Biochemist: The target is an (S)-ureidoglycine aminohydrolase cupin domain-containing protein from Actinomycetes: MSELAAGQGVDASDVALQHTAVEDWQRVTGDPTTASAPLGSLGELEIGLWEMSGGTMRDVEADEFFVVLTGAGVIDFDDPGLPPLQIGPGSVVRLADGMHTTWTITDGPLRKLYLT

The starting nanobody, numbered sequentially along its chain, is: EVQLVESGGGLVQPGGSLRLSCAASGYTRSFYKMGWYRQAPGKGREFVAAIILDTFTYYADSVKGRFTISRDNSKNTVYLQMNSLRAEDTAVYYCAAFEQKYSGGWYWGQGTQVTVSS

A model of the two together, with the target as the first chain:
């Protein structure tokens, strides 16, 4: 998909994303798949879409903000000082480089818009 | 443009060791992920090991305890130390790099042959 030019828009729910299985080290339960596609850049930030099917995966995060568009689930953090986050449409979340997370998607697929 | 060049493959006896190297050029930032994948004849490409954000390492179950991935921060080079090699480790080993978590594409080397035979 081409980057959105000034004055262009897209319904984020209508963007087709091609899913692939998570890598072996990421799989926890089920057979989750993920997909992503950039929508464009604003200065140094990349803005795009990411989606995860139902299941549980572990991940190593990059520096980002995201907002959940559809779906629901929980993010668990390896850092014991961070309680689990319940996420659903409208949730805005800050993640930092190197955070170790476990995503459980209970109402999937979950689609988020990310800025990173 | 990004180029990945593997070296260190060869023929080795069971129980032996090899060290693979992968030098990346044409990229001035750190990759989100670098790693090793392998493909044996008649099989799909499979994950071997990865290093993420230059520090976090992950391994396929079949190689844990025998293989070690590491990195030379000053040269954008990743290594795979392979010890206690077995016949089933015979494959073409590919270095791979993934530029950014979400939008970067994969970059692949051309592969280096590892053959473990008595």
């Amino acid at each position: 998909m081409s980057e959105l030019a000034a004055g262009q828009g897209v319904d984020a729910s209508d963007v087709a994303l091609q899913h692939t299985a998570v890598e072996d080290w990421q799989r926890v339960t089920g057979d989750p798949t993920t997909a992503s596609a950039p929508l464009g850049s604003l200065g140094e930030l990349e803005i795009g879409l990411w989606e995860m099917s139902g299941g549980t995966m572990r991940d190593v995060e990059a520096d980002e903000f995201f907002v959940v568009l559809t779906g629901a689930g929980v993010i668990d953090f390896d850092d014991p000082g961070l309680p689990p986050l319940q996420i659903g449409p409208g949730s805005v979340v800050r993640l930092a480089d190197g955070m170790h997370t476990t995503w459980t998607i209970t109402d999937g697929p979950l689609r988020k818009l990310y800025l990173t | 443009e990004v180029q990945l060049v593997e070296s260190g493959g060869g023929l080795v006896q069971p129980g032996g060791s090899l060290r693979l190297s992968c030098a990346a050029s044409g990229y001035t930032r750190s990759f989100y992920k670098m790693g090793w994948y392998r493909q044996a004849p008649g099989k799909g490409r499979e994950f071997v090991a990865a290093i993420i954000l230059d520090t976090f390492t992950y391994y396929a179950d079949s190689v844990k305890g025998r293989f070690t991935i590491s990195r030379d921060n000053s040269k954008n080079t990743v290594y795979l130390q392979m010890n206690s090699l077995r016949a089933e480790d015979t494959a073409v080993y590919y270095c791979a790099a993934f530029e950014q978590k979400y939008s970067g594409g994969w970059y692949w080397g051309q592969g280096t042959q590892v053959t473990v035979s008595s």

Structural biologist: Every structure and effect here comes from comparing computer predictions of the complex, and none is measured.

Biochemist: Does pairing L53M with K101I in the binder sacrifice binding strength?

Structural biologist: Yes, predicted strength falls sharply. The binder's K101, in CDR3, forms salt bridges with target D59 and E61 and hydrogen-bonds to the V60 backbone. Isoleucine's side chain can do neither, and the variant has no reliable placement. Binder L53, in CDR2, only grazes the target, so the lost lysine is the likelier cause, though the edits aren't separated.

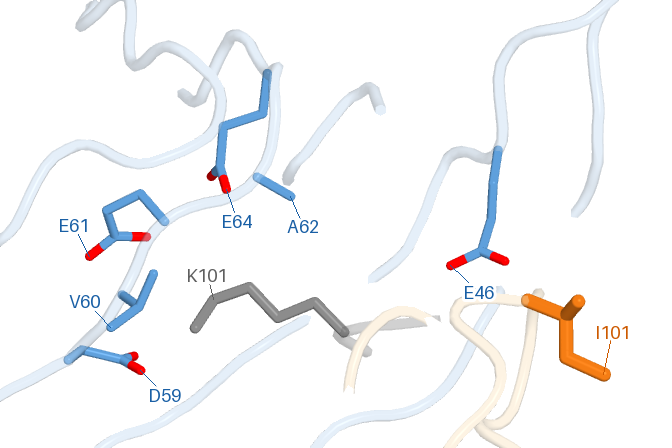
K101I overlaid on the earlier pose near target D59, V60 and E61, with the old side chain gray, the new one orange and target residues blue. These views use one predicted model apiece and draw its polar contacts as dashes; some don't hold up in repeat predictions, and the text doesn't count them.

Biochemist: If we swap in L53V and S103G, does the binder hold on any differently?

Structural biologist: Yes, it is predicted to lose much of its hold, with no dependable pose. Binder S103, in CDR3, rests against target P38 and hydrogen-bonds to E46. Glycine removes that hydroxyl and may loosen the loop, but L53V could also contribute.

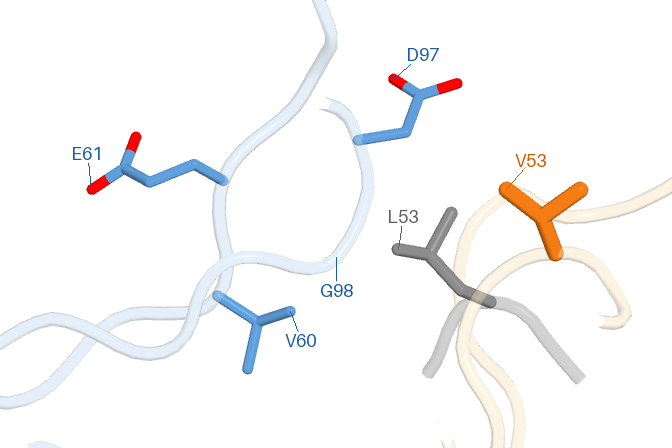
L53V beside target V60, E61, D97 and G98.

Biochemist: How does I52V alter the interaction?

Structural biologist: It leaves the predicted interaction about the same. Either side chain at this CDR2 position lies against target W25 and V60, so isoleucine's extra carbon seems dispensable. The starting design remains our reference.

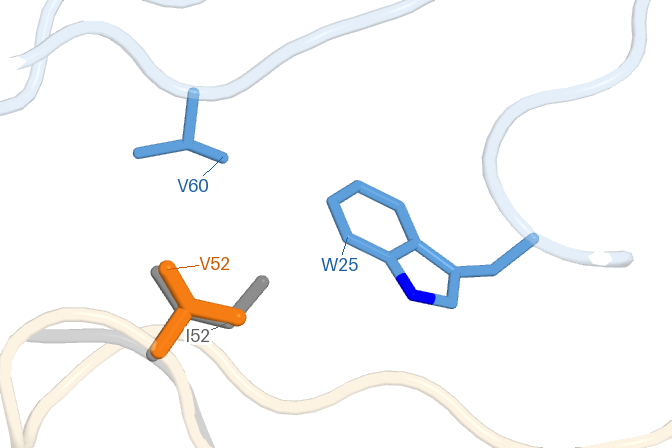
I52V beside target W25 and V60.

Biochemist: Does Y102D sacrifice binding strength?

Structural biologist: Yes, the predicted loss is large. The binder's Y102, in CDR3, nestles among target S36, W50, E64, K112 and Y114. It hydrogen-bonds to E64 and K112, and through its backbone to S36. The aspartate variant cannot be placed with confidence, plausibly because it removes the ring and brings negative charge near E64.

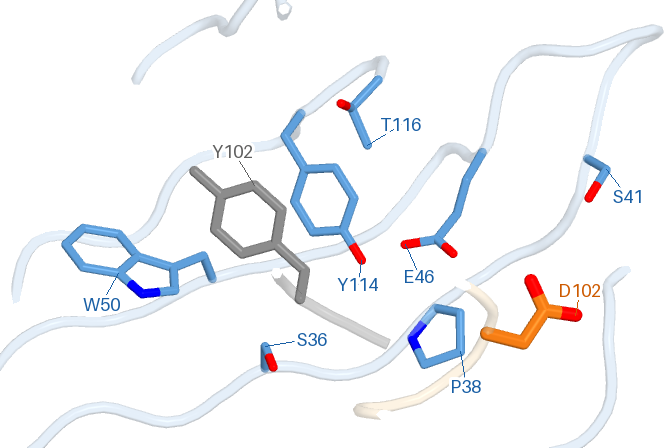
Y102D overlaid on the earlier pose near target S36, W50 and Y114.

Biochemist: With Y102L instead, does the binder hold on any differently?

Structural biologist: Yes, its modelled hold is far weaker than the reference's, again without a trustworthy pose. Leucine is hydrophobic but lacks tyrosine's flat ring and hydroxyl, which suggests that this partly charged pocket needs more than a greasy side chain.

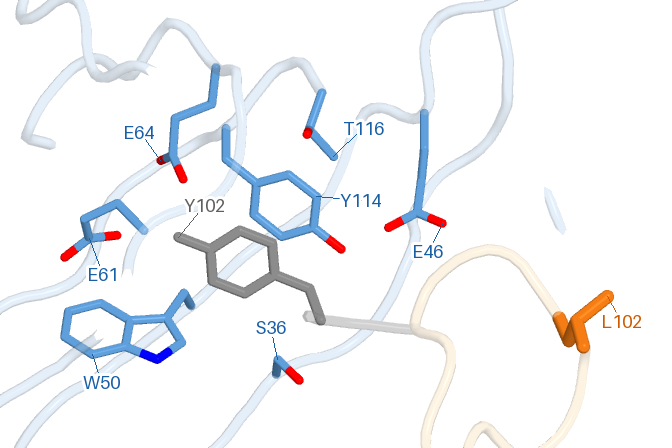
Y102L overlaid on the earlier pose near target W50, E64 and Y114.

Biochemist: Tell me how F56S and Y58F together alter the interaction.

Structural biologist: The predicted interaction is greatly enhanced, and this variant becomes the reference. In CDR2, binder F56 lies against target V60, G98 and H100, while binder Y58 hydrogen-bonds to H100. After the edits, S56 supplies that bond and still touches V60, and F58 keeps the ring contacts with W25 and V60. Binder F47 also gains contact with target D24, and binder L53 with target D97. The loop may settle more closely with less bulk, but neither edit can take the credit alone.

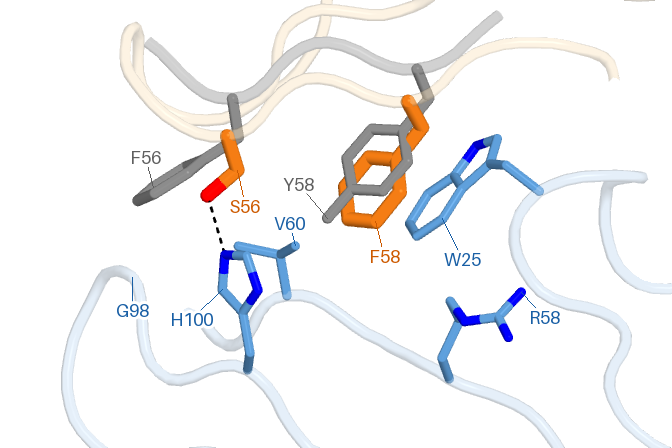
F56S and Y58F beside target W25, R58, V60, G98 and H100.

Biochemist: Does adding F98I sacrifice binding strength?

Structural biologist: No, predicted strength improves, and the edit is carried forward. Neither residue at this binder CDR3 position touches the target consistently, and binder K101 loses its packing against target E61. The contacts don't explain the gain.

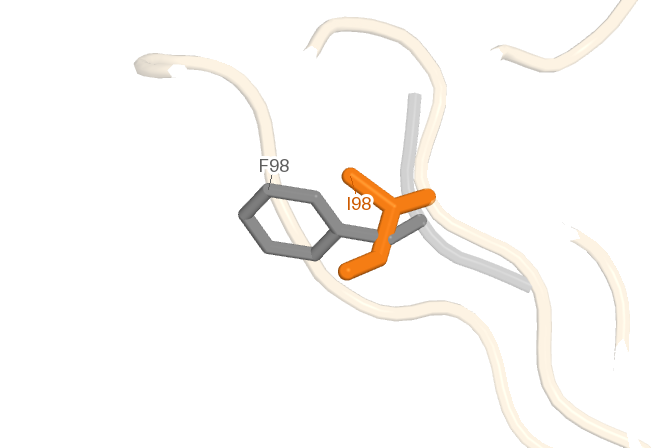
F98I, with no target residue close enough to be drawn.

Biochemist: If we swap in Q100H, does the hold change?

Structural biologist: Not really; the computed hold is much as before, so the reference keeps Q100. This CDR3 glutamine only brushes target E46, and histidine makes no lasting contact. Binder S103 picks up contact with target P38, to no evident benefit.

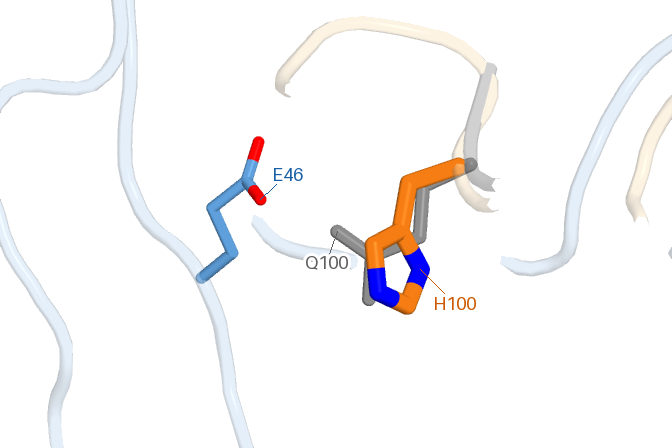
Q100H near target E46.

Biochemist: How does Y102L alter the interaction on this newer reference?

Structural biologist: The predicted interaction is diminished, though this time the variant retains a pose. Leucine keeps the backbone bond to target S36 and touches W50 and Y114, but loses tyrosine's bonds to E64 and K112. Binder K101 also loses its bond to the target's V60 backbone. The edits adopted since the start may cushion the loss.

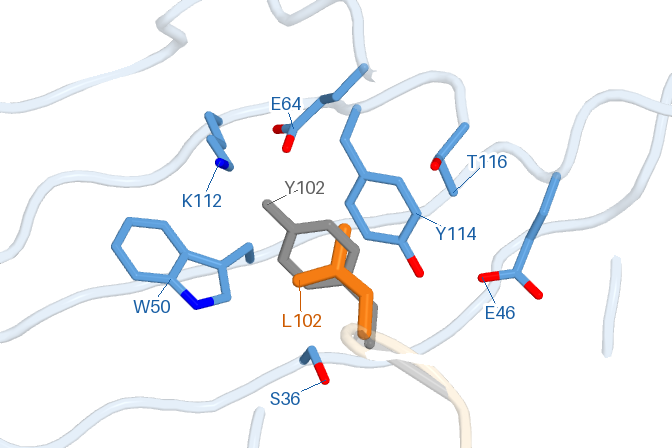
Y102L among target S36, W50, E64, K112 and Y114.

Biochemist: Do S56Y and F58M sacrifice binding strength?

Structural biologist: Yes, predicted strength drops. Binder Y56 reaches target W25 but lacks serine's hydrogen bond to H100, while M58 touches W25 and lets go of V60. In the framework, Y37 loses its bond to target E23, and F47 its contact with W25. New contacts from binder Y32 and T55 apparently don't compensate.

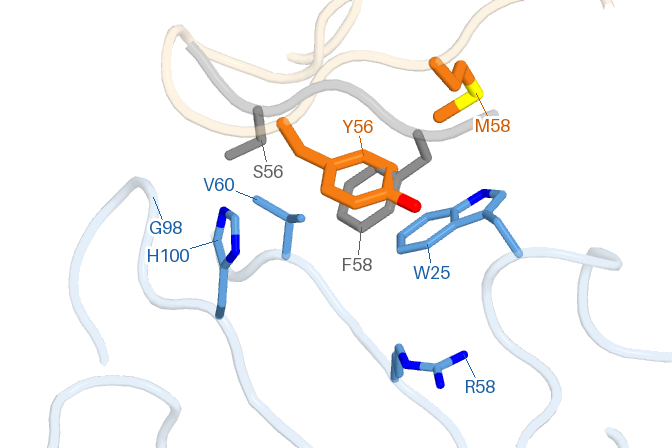
S56Y and F58M beside target W25, V60 and H100.

Biochemist: If we swap in Y102G, does the binder hold on any differently?

Structural biologist: Yes, it is expected to hold less well. Glycine makes backbone hydrogen bonds to target S36 and Y114, but has no side chain to meet W50, E64 or K112. Binder K101 again loses its bond to V60. Backbone bonding seems unable to replace a filled pocket.

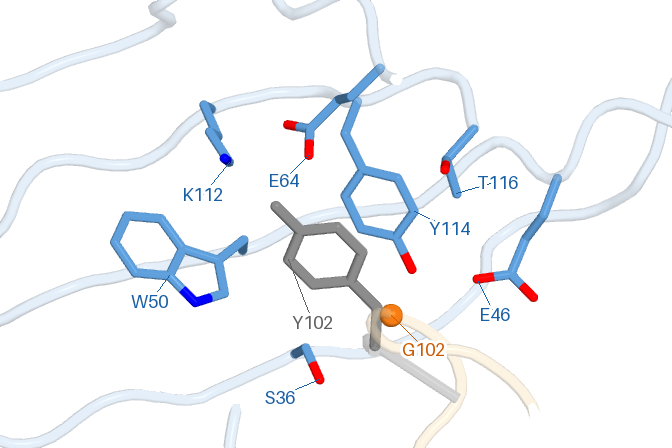
Y102G among target S36, W50, E64, K112 and Y114.

Biochemist: Tell me how F58S with S103T alters the interaction.

Structural biologist: The modelled interaction is greatly diminished. Binder S58 gives up the ring's contacts with target W25 and V60, and binder Y37, F47 and S56 lose contacts with E23, W25 and V60, respectively. T103 keeps the bond to target E46 and adds packing around A37 and P38, so I suspect the missing ring, although the edits come together.

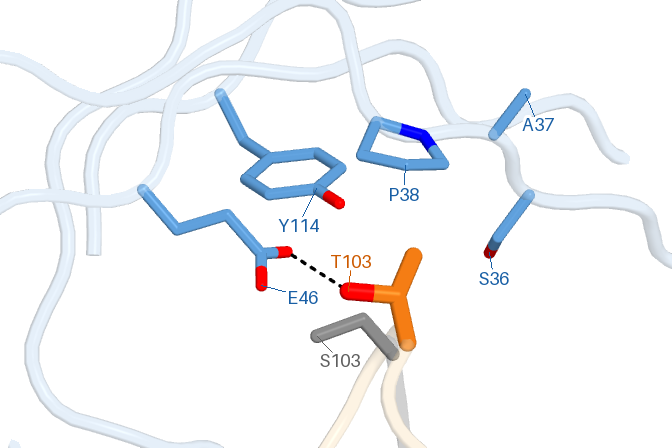
S103T beside target A37, P38 and E46.

Biochemist: Do L53P and Y102V sacrifice binding strength?

Structural biologist: Yes, predicted strength falls steeply, and no convincing pose emerges. Valine cannot reproduce tyrosine's bonds to target E64 and K112. Proline replaces the leucine touching target D97 and may distort CDR2. Either or both could be responsible.

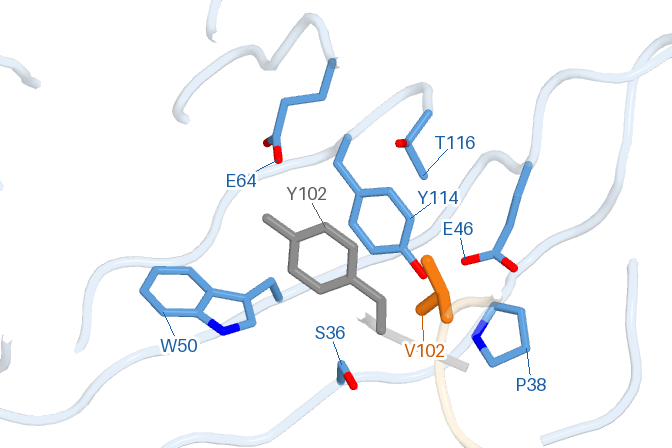
Y102V overlaid on the earlier pose near target W50, E64 and Y114.

Biochemist: With L53E and Y102L, does the hold change?

Structural biologist: Yes, the predicted hold is far weaker, and the binder's placement is uncertain. Y102L alone costs less on this same reference, so L53E appears to add harm, perhaps through repulsion from target D97.

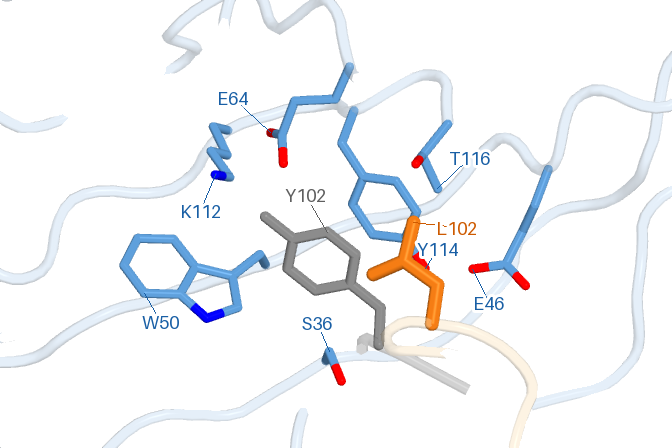
Y102L overlaid on the earlier pose near target W50, E64, K112 and Y114.

Biochemist: How does K33Q alter the interaction?

Structural biologist: The predicted interaction is enhanced, and Q33 joins the reference. This CDR1 position trades a salt bridge with target E23 for a hydrogen bond. Binder F58 gains contact with target R58, while binder K101 loses its salt bridge to E61. Glutamine may be easier to bury than lysine, but the contacts alone don't clearly explain the gain.

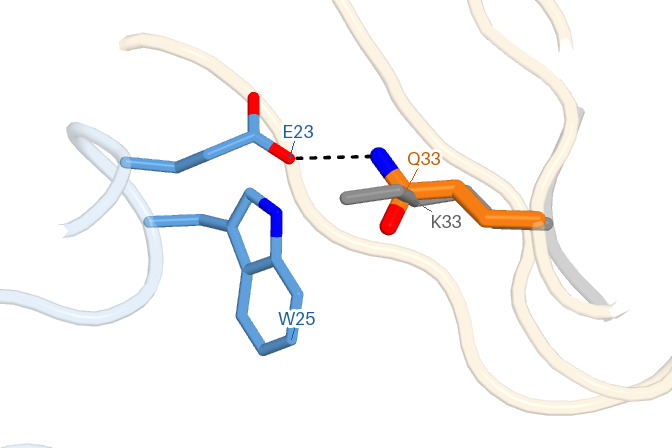
K33Q beside target E23 and W25.

Biochemist: Do L53Q and F58G sacrifice binding strength?

Structural biologist: Yes, the computed loss is large. Binder Q53 leaves target D97 to touch V60 and bond to the E61 backbone. G58 merely skims target W25, where phenylalanine covers W25, R58 and V60. Binder S56 and Y102 also lose packing against V60 and S36, respectively. As with F58S, ring loss is a plausible cause that isn't isolated.

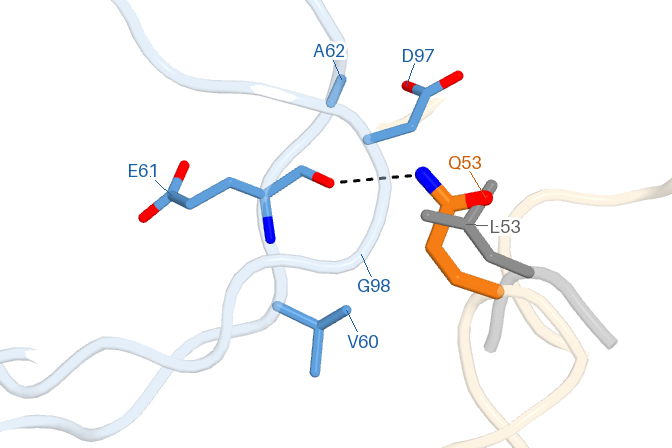
L53Q beside target V60, E61 and D97.

Biochemist: Which design comes out best overall?

Structural biologist: The one carrying K33Q, F56S, Y58F and F98I. It is predicted to bind far better than the start, with a confidently modelled interface: EVQLVESGGGLVQPGGSLRLSCAASGYTRSFYQMGWYRQAPGKGREFVAAIILDTSTFYADSVKGRFTISRDNSKNTVYLQMNSLRAEDTAVYYCAAIEQKYSGGWYWGQGTQVTVSS

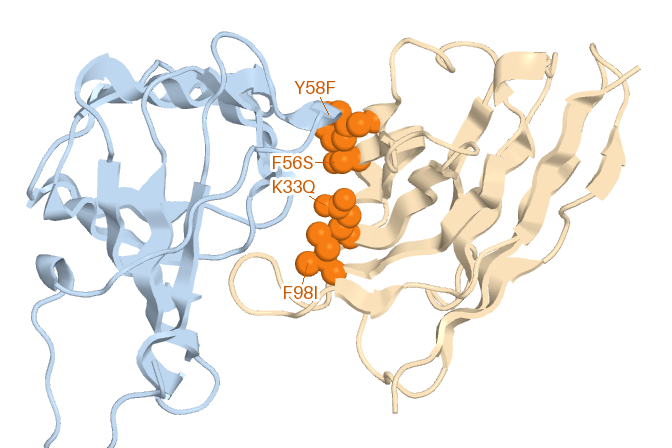
The whole final complex, with the target pale blue, the binder pale orange and side chains that differ from the start as orange spheres.

Biochemist: What does this target want from a binder?

Structural biologist: The predictions most clearly favor tyrosine at binder position 102, its ring against target W50 and Y114 and its hydroxyl bonding to E64 and K112. Beside it, they appear to favor a positive K101 facing target D59 and a small hydroxyl residue at 103 for E46, though both readings rest on paired edits.

In CDR2, they favor a small polar S56 bonding to target H100, together with an aromatic F58 over W25 and V60. Isoleucine or valine serves at 52. Near target E23, neutral Q33 is preferred to lysine, alongside framework Y37, while framework F47 covers D24 and W25. Isoleucine is favored over phenylalanine at binder 98 for reasons the contacts don't reveal.

They argue against replacing Y102 and, less directly, against removing the charge at 101, losing the ring at 58 or putting an acid at 53. Every variant that changes L53 fares far worse, but each carries another edit, so keeping leucine there is the cautious choice.